# Nanobody design against an antibiotic biosynthesis monooxygenase

An arginine in a loop near the target's C-terminus is the most distinctive residue of this site, and the starting nanobody surrounds it with side chains. The target is an antibiotic biosynthesis monooxygenase from a Gammaproteobacteria bacterium, possibly one domain of the full protein. All structures and binding effects here are model predictions, not experimental findings.

Target sequence: MIALLAKMSVVEGREAEFEAVMGELIASVRANEPGNKLYTLVKNDSGYTVMELYENQEALVAHGQSEHFRAAGPKFAGLLAGRPELQQFEVVA

Starting nanobody, numbered sequentially along the chain: QVQLQESGGGLVQAGGSLRLSCAVSGITFSKAEIYWYRQAPGKQRELVAIINSDGDTGYADSAKGRFTISRDNTKNTVYLQMDNLKPEDTAVYYCNAYINYRDYWGQGTQVTVSS

The two are predicted to dock like this:
Amino acid sequence: MIALLAKMSVVEGREAEFEAVMGELIASVRANEPGNKLYTLVKNDSGYTVMELYENQEALVAHGQSEHFRAAGPKFAGLLAGRPELQQFEVVA
Amino acid sequence: QVQLQESGGGLVQAGGSLRLSCAVSGITFSKAEIYWYRQAPGKQRELVAIINSDGDTGYADSAKGRFTISRDNTKNTVYLQMDNLKPEDTAVYYCNAYINYRDYWGQGTQVTVSS
Repeated sequence: MIALLAKMSVVEGREAEFEAVMGELIASVRANEPGNKLYTLVKNDSGYTVMELYENQEALVAHGQSEHFRAAGPKFAGLLAGRPELQQFEVVA
Repeated sequence: QVQLQESGGGLVQAGGSLRLSCAVSGITFSKAEIYWYRQAPGKQRELVAIINSDGDTGYADSAKGRFTISRDNTKNTVYLQMDNLKPEDTAVYYCNAYINYRDYWGQGTQVTVSS
């Protein structure tokens, strides 16, 4: 099982729009990716993070290649200040 | 090794046009998503335009109707056509390529729009 943390750099003042676009993507992941076990947006004082869990590498590849993921990218124009900072983990317990 | 090289920046008068290029090597370019960012002095970096591997595009509100992103997969190059330029478009423009959960950055090209 593979875990990811994606730290999102959101443009100040565009948080509500970012959450709306992200919510649409989350719904599509949950509906269309049986190999994804968690896909959720969280936040704290440091900003937004997407927490993700995948059964295996094949599920992670399927996520990155999905039509709903590719279609989401353009919708973030003007909402992100930089690329997501990704950390990948092996699930040990 | 992956390399991104921006070009086409410079000084232009307000109302003018520039075309930025980003030449990409060391990756399967046709599968990469390409992004243009800009950063003005003292401001947060912002995403200006996106082109995904299917050729779908997205633009920041500040760029819509004036900027056009395009890609040429035979030349491994992405373009940003910038028309009707304004002084507030003055910034360093960065190309970013995203593929296989990795992103790569160019060093940037300066665009300066005089009034």

That arginine, the target's Arg83, meets the binder's Tyr35, Tyr37, Asn96, Tyr98, Asp103 and Trp105. The binder's CDR2 lies along the target's Arg70, Gly73 and Pro74, while Tyr101 in CDR3 reaches the target's Leu60, Gly64 and Leu86. Framework residues cover the target's loop from Ala77 to Gly82 and reach its Glu12 and Arg14.

Each candidate is built on the template, meaning the best design so far, and compared with it. Every change is in the binder.

## 1. Thr57 to Ile

The binder with Thr57 to Ile is predicted to match the template. This CDR2 position only grazes the target's Pro74, before and after. Replacing a hydroxyl with more hydrocarbon probably offers little where there is so little surface to bury. Thr57 stays.

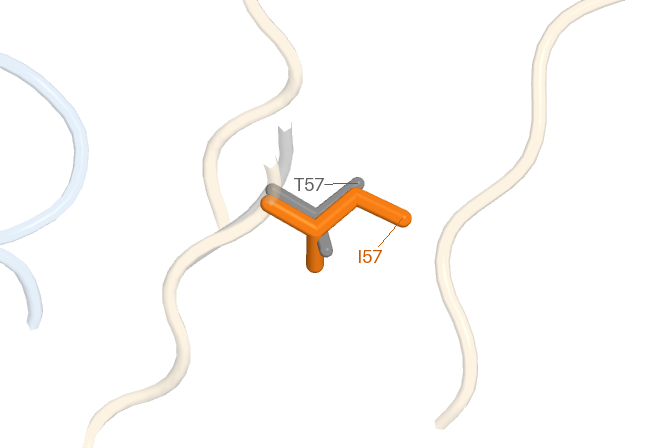
Thr57 to Ile, with the old side chain gray and the new one orange; target residues, blue in these close-ups, are too distant to be drawn here. These views use one predicted model apiece and draw its polar contacts as dashes; some don't hold up in repeat predictions, and the text doesn't count them.

## 2. Asn52 to Thr and Thr57 to Ile

With Asn52 to Thr and Thr57 to Ile, the binder is predicted to underperform the template badly, and the model cannot place it reliably. Asn52 in CDR2 hydrogen-bonds to the backbone of the target's Arg70. Since Ile57 alone is neutral, Thr52 is the likely cause: its shorter, branched side chain may be unable to reproduce that bond. Neither change is kept.

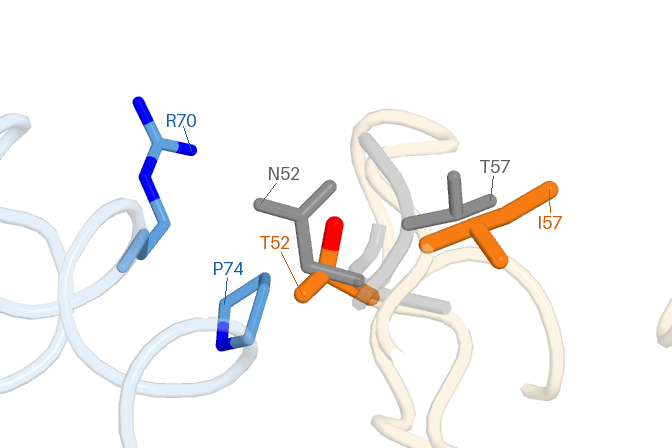
Asn52 to Thr and Thr57 to Ile, with the target's Arg70 and Pro74.

## 3. Thr57 to Leu

Thr57 to Leu leaves the predicted interaction with the target about where it is. Leucine, like isoleucine, only brushes the target's Pro74. A hydrogen bond appears between the binder's framework Arg45 and the backbone of the target's Ala81, without an overall benefit. The template is unchanged.

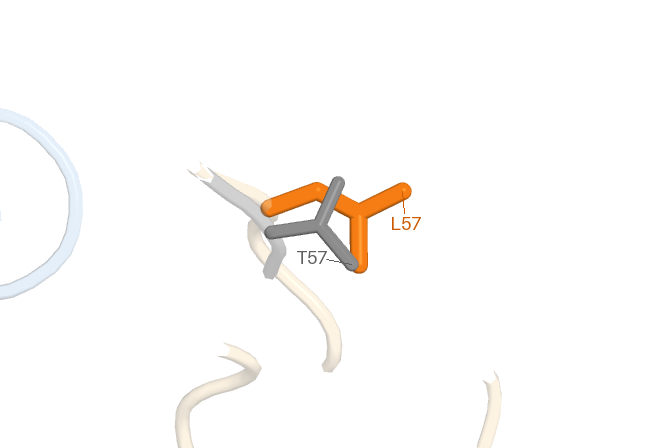
Thr57 to Leu, with no target residue near enough to be drawn.

## 4. Glu33 to Asp and Thr57 to Ile

In the variant with Glu33 to Asp and Thr57 to Ile, predicted binding is about as strong as in the template. Glu33 in CDR1 has only a glancing contact with the target's Arg70, and the shorter aspartate has no lasting contact at all. The binder's Ser53 gains a hydrogen bond to that arginine, while Ile57 remains marginal. Neither change is adopted.

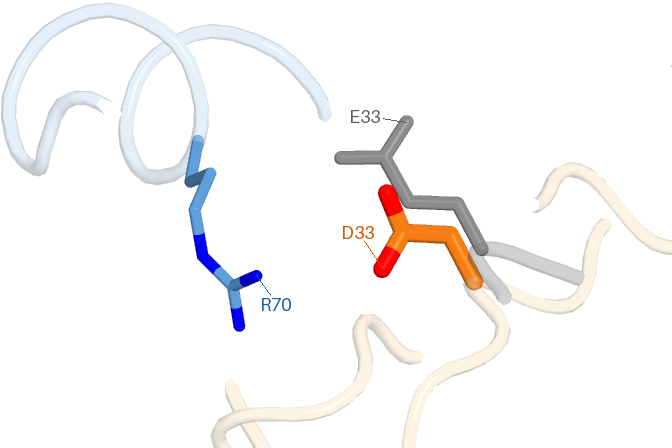
Glu33 to Asp, with the target's Arg70.

## 5. Asp54 to Gln

The binder with Asp54 to Gln is predicted to fall far short of the template, with no dependable placement on the target. Asp54 in CDR2 rests against the target's Arg70 and forms a salt bridge with it. Glutamine removes the charge and also lengthens the side chain, and this candidate cannot separate the two effects. Asp54 stays.

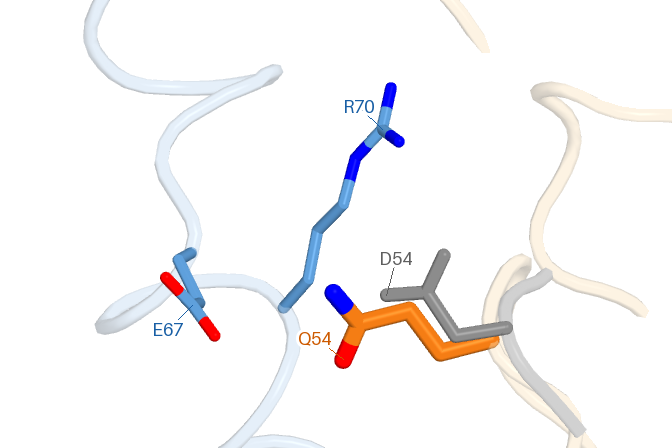
Asp54 to Gln, with the target's Glu67 and Arg70.

## 6. Asn52 to Arg and Tyr98 to Gln

Assessed together, Asn52 to Arg and Tyr98 to Gln give a binder predicted to perform far below the template, and its position is uncertain. Arg52 puts a long, positive side chain where asparagine bonds to the backbone of the target's Arg70. Gln98 removes a CDR3 ring that lies against the target's Arg83 and Leu86. Either could be responsible, and both are dropped.

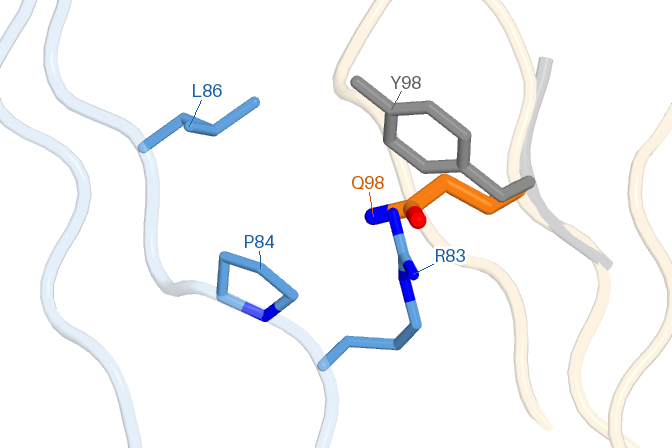
Tyr98 to Gln, with the variant laid onto the template's pose beside the target's Arg83, Pro84 and Leu86.

## 7. Tyr59 to Met and Tyr101 to Trp

The pairing of Tyr59 to Met and Tyr101 to Trp strengthens the predicted interaction. Position 59 in CDR2 only skims the target's Ala77 with either residue. Tyr101 hydrogen-bonds to the backbone of the target's Leu60 and Gly64 and touches Leu60 and Leu86. Trp101 gives up those bonds but lies against all three residues.

A broader ring plausibly suits this largely nonpolar patch, though the two changes are not separated. The gain comes despite the binder's Asp61 now sitting near the like-charged Glu17 of the target. This candidate becomes the template.

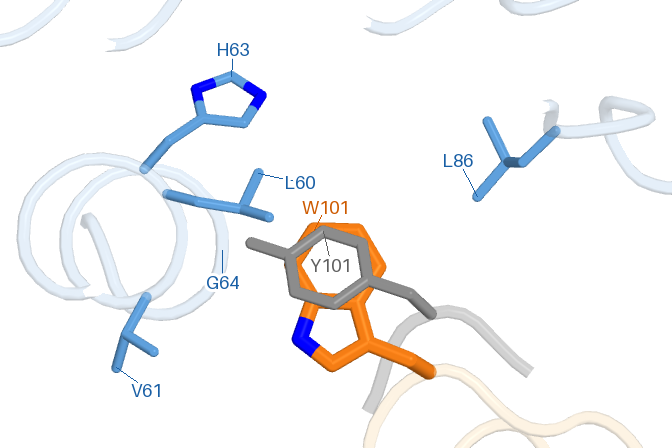
Tyr101 to Trp, with the target's Leu60, Val61, His63, Gly64 and Leu86.

## 8. Asp54 to Glu and Asp56 to Glu

In the variant with Asp54 to Glu and Asp56 to Glu, predicted binding is much weaker than in the template, and no reliable arrangement emerges. Asp54 pairs with the target's Arg70, while neighboring Asp56 scarcely reaches the target's Pro74. Both charges survive, so the added length is the likely problem, perhaps at position 54, where glutamine also fares poorly. Both aspartates stay.

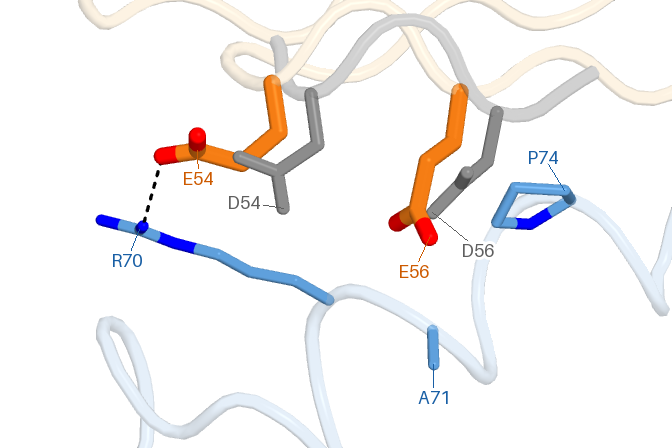
Asp54 to Glu and Asp56 to Glu, with the target's Arg70, Ala71 and Pro74.

## 9. Ile34 to Met

The binder with Ile34 to Met is predicted to underperform the template. Neither residue at this CDR1 position keeps a contact with the target, so the contacts do not explain the loss. This position usually points into a nanobody's core, and an indirect effect on neighboring Tyr35 is possible. Ile34 stays.

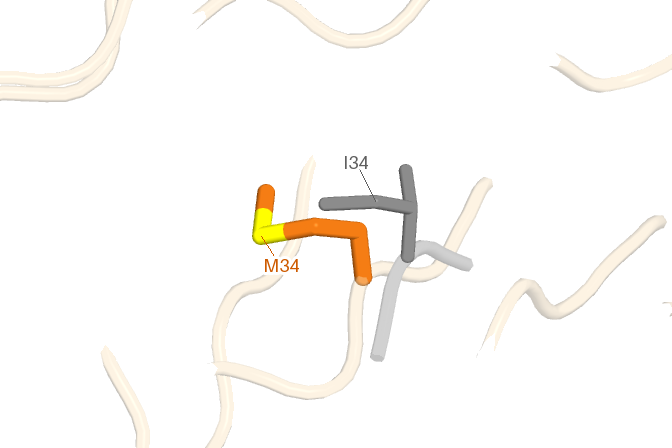
Ile34 to Met, with no target residue within drawing range.

## 10. Glu33 to Asp and Tyr98 to Gly

With Glu33 to Asp and Tyr98 to Gly, the binder is predicted to outperform the template by a wide margin. Asp33 again loses the faint contact with the target's Arg70, and Gly98 hardly reaches the target's Arg83, against which the tyrosine rests. The gains appear in the framework: Tyr37 hydrogen-bonds to the backbone of the target's Gly82, and Gln44 meets the target's Val11.

Removing the ring may let the binder settle better against the target. The neutral result with Asp33 in candidate 4 points toward Gly98, but that is a different background and glycine is not tested alone. Both changes enter the template.

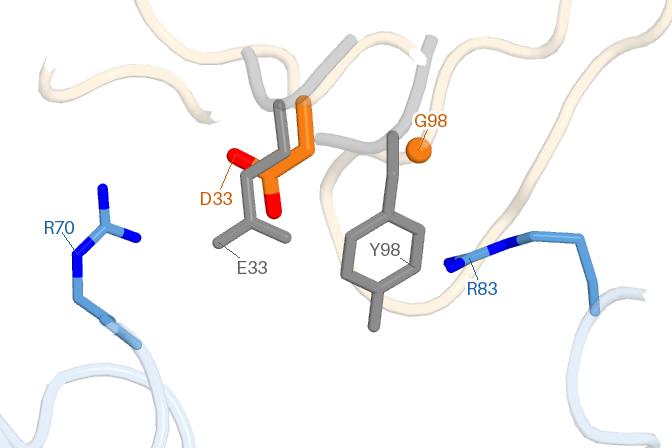
Tyr98 to Gly and Glu33 to Asp, with the target's Arg70 and Arg83.

## 11. Asn52 to Tyr and Met59 to His

The combination of Asn52 to Tyr and Met59 to His sharply weakens the predicted interaction, leaving the binder without a trustworthy position. Met59 is only in fleeting contact with the target's Ala77, whereas Asn52 bonds to the backbone of the target's Arg70. A bulky ring in place of that small amide is the likelier cause, though it is not isolated. The template stands.

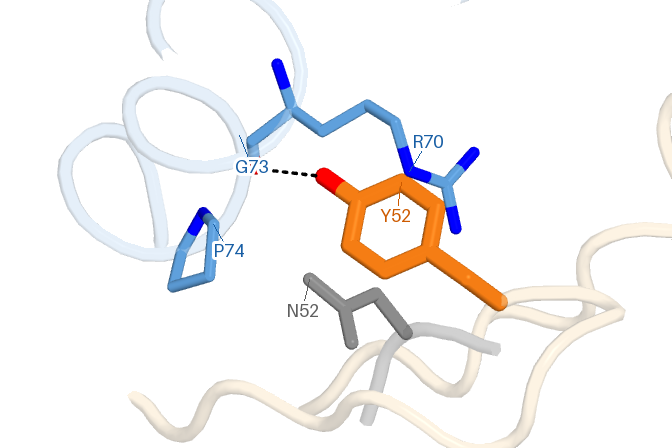
Asn52 to Tyr, with the target's Arg70, Gly73 and Pro74.

## 12. Ile50 to Val and Gly58 to Arg

In the variant with Ile50 to Val and Gly58 to Arg, predicted binding is far weaker than in the template, and the model finds no convincing fit. Both positions are in CDR2. Ile50 lies against the target's Gly73 and Pro74, and Gly58 just reaches its Pro74 and Ala77. Valine may thin the first contact, while arginine may crowd the second. Neither is kept.

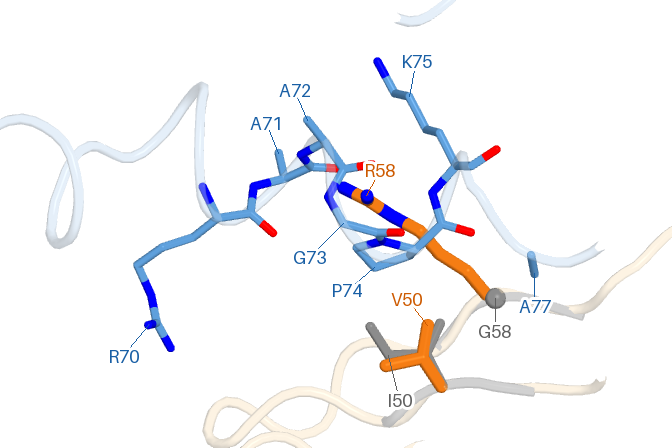
Ile50 to Val and Gly58 to Arg, with the variant laid onto the template's pose near target residues including Gly73, Pro74 and Ala77.

## 13. Asn52 to Met and Gly58 to Trp

The binder with Asn52 to Met and Gly58 to Trp is predicted to trail the template by far, again without a reliable placement. Methionine has no amide to bond with the backbone of the target's Arg70. Tryptophan adds great bulk where glycine passes the target's Pro74 and Ala77. Either could disrupt CDR2's fit, and both are discarded.

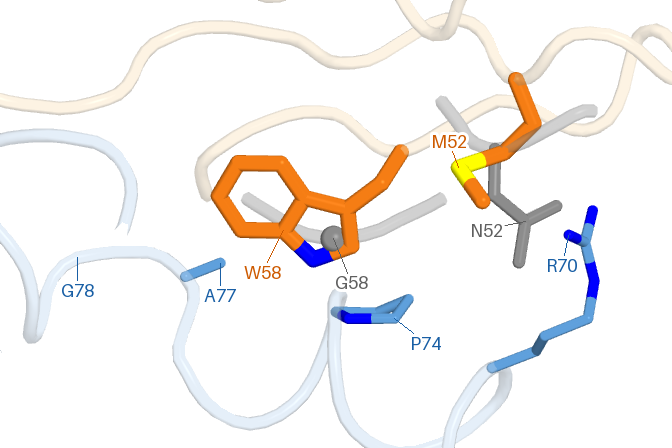
Gly58 to Trp and Asn52 to Met, with the target's Arg70, Pro74, Ala77 and Gly78.

## 14. Tyr35 to Trp and Asp54 to Glu

Assessed with Tyr35 to Trp and Asp54 to Glu, the binder is predicted to do far worse than the template. In CDR1, Trp35 touches the target's Leu80, Arg83 and Pro84 but loses tyrosine's hydrogen bond to Arg83. Glu54 retains the salt bridge to the target's Arg70. Elsewhere, the binder's Asp33 gains a backbone hydrogen bond with the target's Arg83, and its Leu47 meets the target's Phe76.

A wider set of contacts is evidently no guarantee. The lost tyrosine bond or the longer acid could be at fault, and neither change is kept.

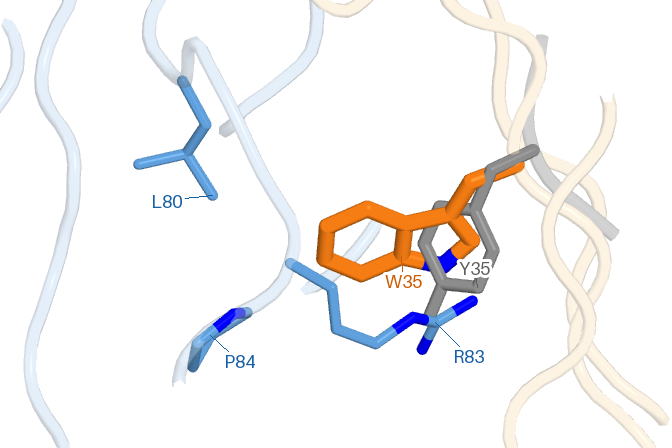
Tyr35 to Trp, with the target's Leu80, Arg83 and Pro84.

## 15. Asp56 to Ala and Gly98 to Arg

Making Asp56 to Ala and Gly98 to Arg weakens the predicted interaction. Position 56 remains marginal beside the target's Pro74. Arg98 touches the target's Arg83 and Leu86 and bonds to the backbone of its Pro84, but brings a positive charge close to Arg83.

The binder's Tyr37 loses its contact with the target's Ala81 and its bonds to the backbone of Gly82 and Arg83. New contacts from the binder's Asp33, Leu47 and Asn52, to the target's Arg70, Phe76 and Pro74 respectively, do not make up the difference. Bulk and repulsion at position 98 are plausible causes, and the template stands.

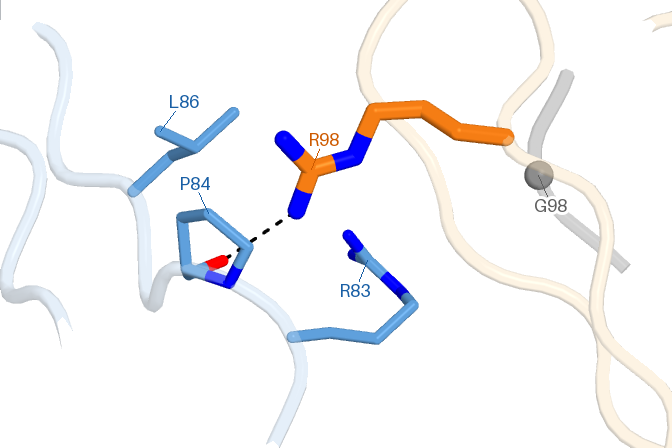
Gly98 to Arg, with the target's Arg83, Pro84 and Leu86.

## 16. Asp103 to Trp

In the Asp103 to Trp variant, predicted binding is stronger than in the template. Asp103 in CDR3 touches only the target's Arg83, with no salt bridge despite the opposite charges. Trp103 keeps that contact, extends across the target's Pro84 and Leu86, and hydrogen-bonds to the Pro84 backbone. The indole probably suits this spot because it offers both a broad nonpolar face and a hydrogen-bond donor. This single change earns the credit and joins the template.

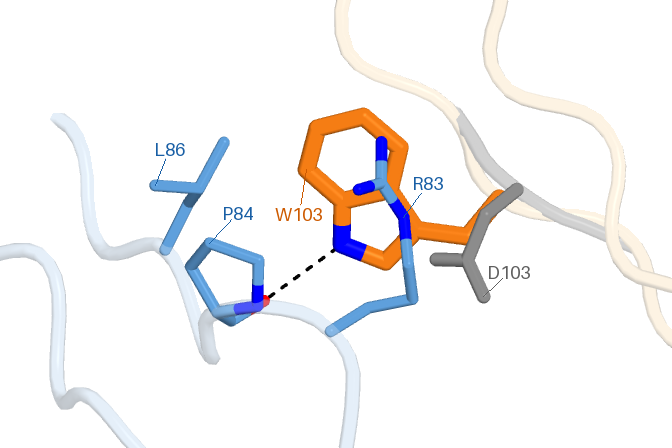
Asp103 to Trp, with the target's Arg83, Pro84 and Leu86.

## 17. Trp101 to Tyr and Trp103 to Asp

The binder with Trp101 to Tyr and Trp103 to Asp is predicted to underperform the template. Trp101 by now covers the target's Leu60, His63, Gly64, Phe69 and Leu86. Tyrosine restores the backbone bonds to Leu60 and Gly64 but loses His63 and Phe69, while Asp103 retreats to the target's Arg83 alone. Undoing Trp103 could account for the decline by itself, so the value of Trp101 is not isolated. Both tryptophans stay.

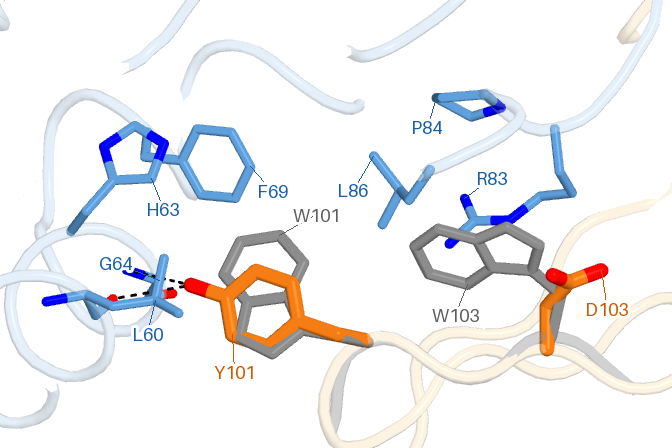
Trp101 to Tyr and Trp103 to Asp, with the target's Leu60, His63, Gly64, Phe69, Arg83, Pro84 and Leu86.

## 18. Gly58 to Asn

With Gly58 to Asn, the binder is predicted to perform far below the template and cannot be positioned with confidence. Glycine makes only light contact with the target's Pro74 and Ala77, yet replacing it is enough to cause the loss. There may be no room for a side chain, or CDR2 may need glycine's backbone freedom. Either reading fits the arginine and tryptophan candidates too. Gly58 stays.

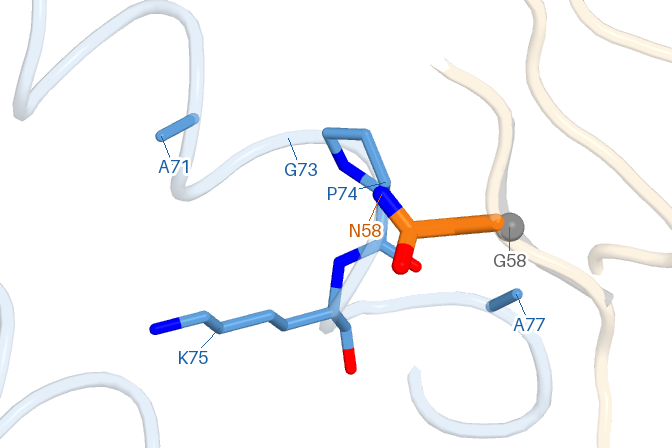
Gly58 to Asn, with the variant laid onto the template's pose near target residues including Gly73, Pro74 and Ala77.

## 19. Asp54 to Asn and Asp56 to Tyr

Together, Asp54 to Asn and Asp56 to Tyr leave the predicted interaction essentially unaltered. Asn54 loses the salt bridge but still rests against the target's Arg70. Tyr56 trades aspartate's slight contact with the target's Pro74 for contacts with its Glu67, Arg70 and Ala71, including a hydrogen bond to Glu67.

Asparagine is about the size of aspartate, whereas every candidate with a longer residue at position 54 fares badly. Length may therefore matter more than charge, although Tyr56 could be compensating for the lost bridge. The template is retained.

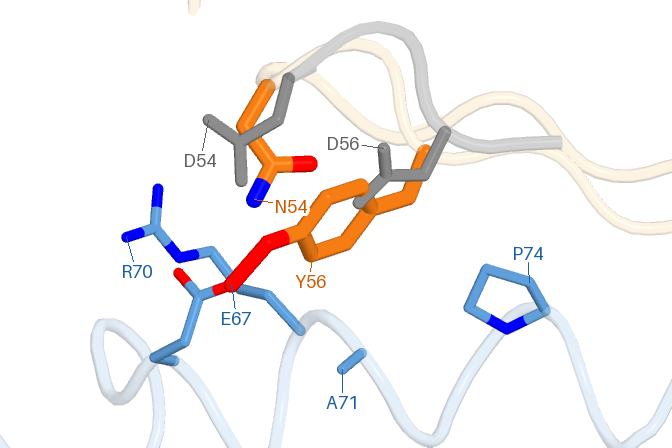
Asp56 to Tyr and Asp54 to Asn, with the target's Glu67, Arg70, Ala71 and Pro74.

## The resulting design

The best design overall is candidate 16, which carries Glu33 to Asp, Tyr59 to Met, Tyr98 to Gly, Tyr101 to Trp and Asp103 to Trp. It is predicted to bind far better than the starting nanobody, and its interface is modelled with confidence.

Final sequence: QVQLQESGGGLVQAGGSLRLSCAVSGITFSKADIYWYRQAPGKQRELVAIINSDGDTGMADSAKGRFTISRDNTKNTVYLQMDNLKPEDTAVYYCNAGINWRWYWGQGTQVTVSS

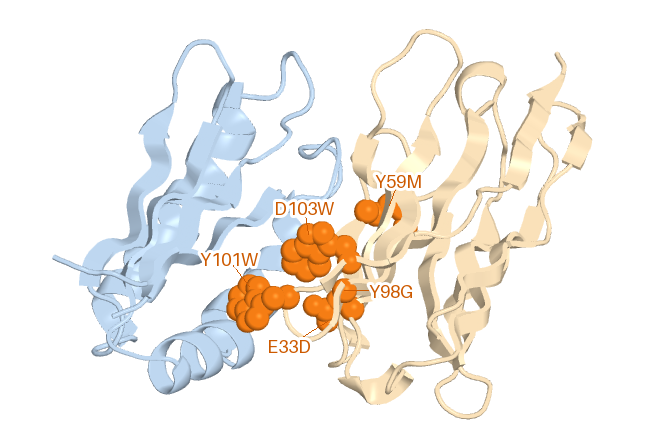
The whole final complex, with the target pale blue, the binder pale orange and the side chains that differ from the start as orange spheres.

## What this target wants

Around the target's Arg83, the predictions favor aromatic faces and neutral hydrogen-bonding groups, supplied by the binder's Tyr35, Tyr37, Asn96, Trp103 and Trp105. Trp103 is the best-supported gain and also covers the target's Pro84 and Leu86. The preferred designs have a broad ring at binder position 101, over the target's Leu60, His63, Gly64 and Phe69, and glycine at 98, though neither is tested alone.

Along the target's Arg70 to Pro74, the predictions favor a compact CDR2 with Ile50, Asn52, Gly58 and a short polar residue at 54, either aspartate or, alongside Tyr56, asparagine. Position 57 tolerates larger nonpolar residues without benefit. The framework also carries the modelled interface: Gln44, Arg45 and Leu47 bond to the backbone of the target's loops, and Asp61 pairs with the target's Arg14.

The predictions argue against replacing the binder's Asn52 or Gly58, lengthening residue 54, or putting methionine at 34. Tryptophan at 35 and a positive charge at 98, both beside the target's Arg83, appear only in weaker paired candidates and deserve caution.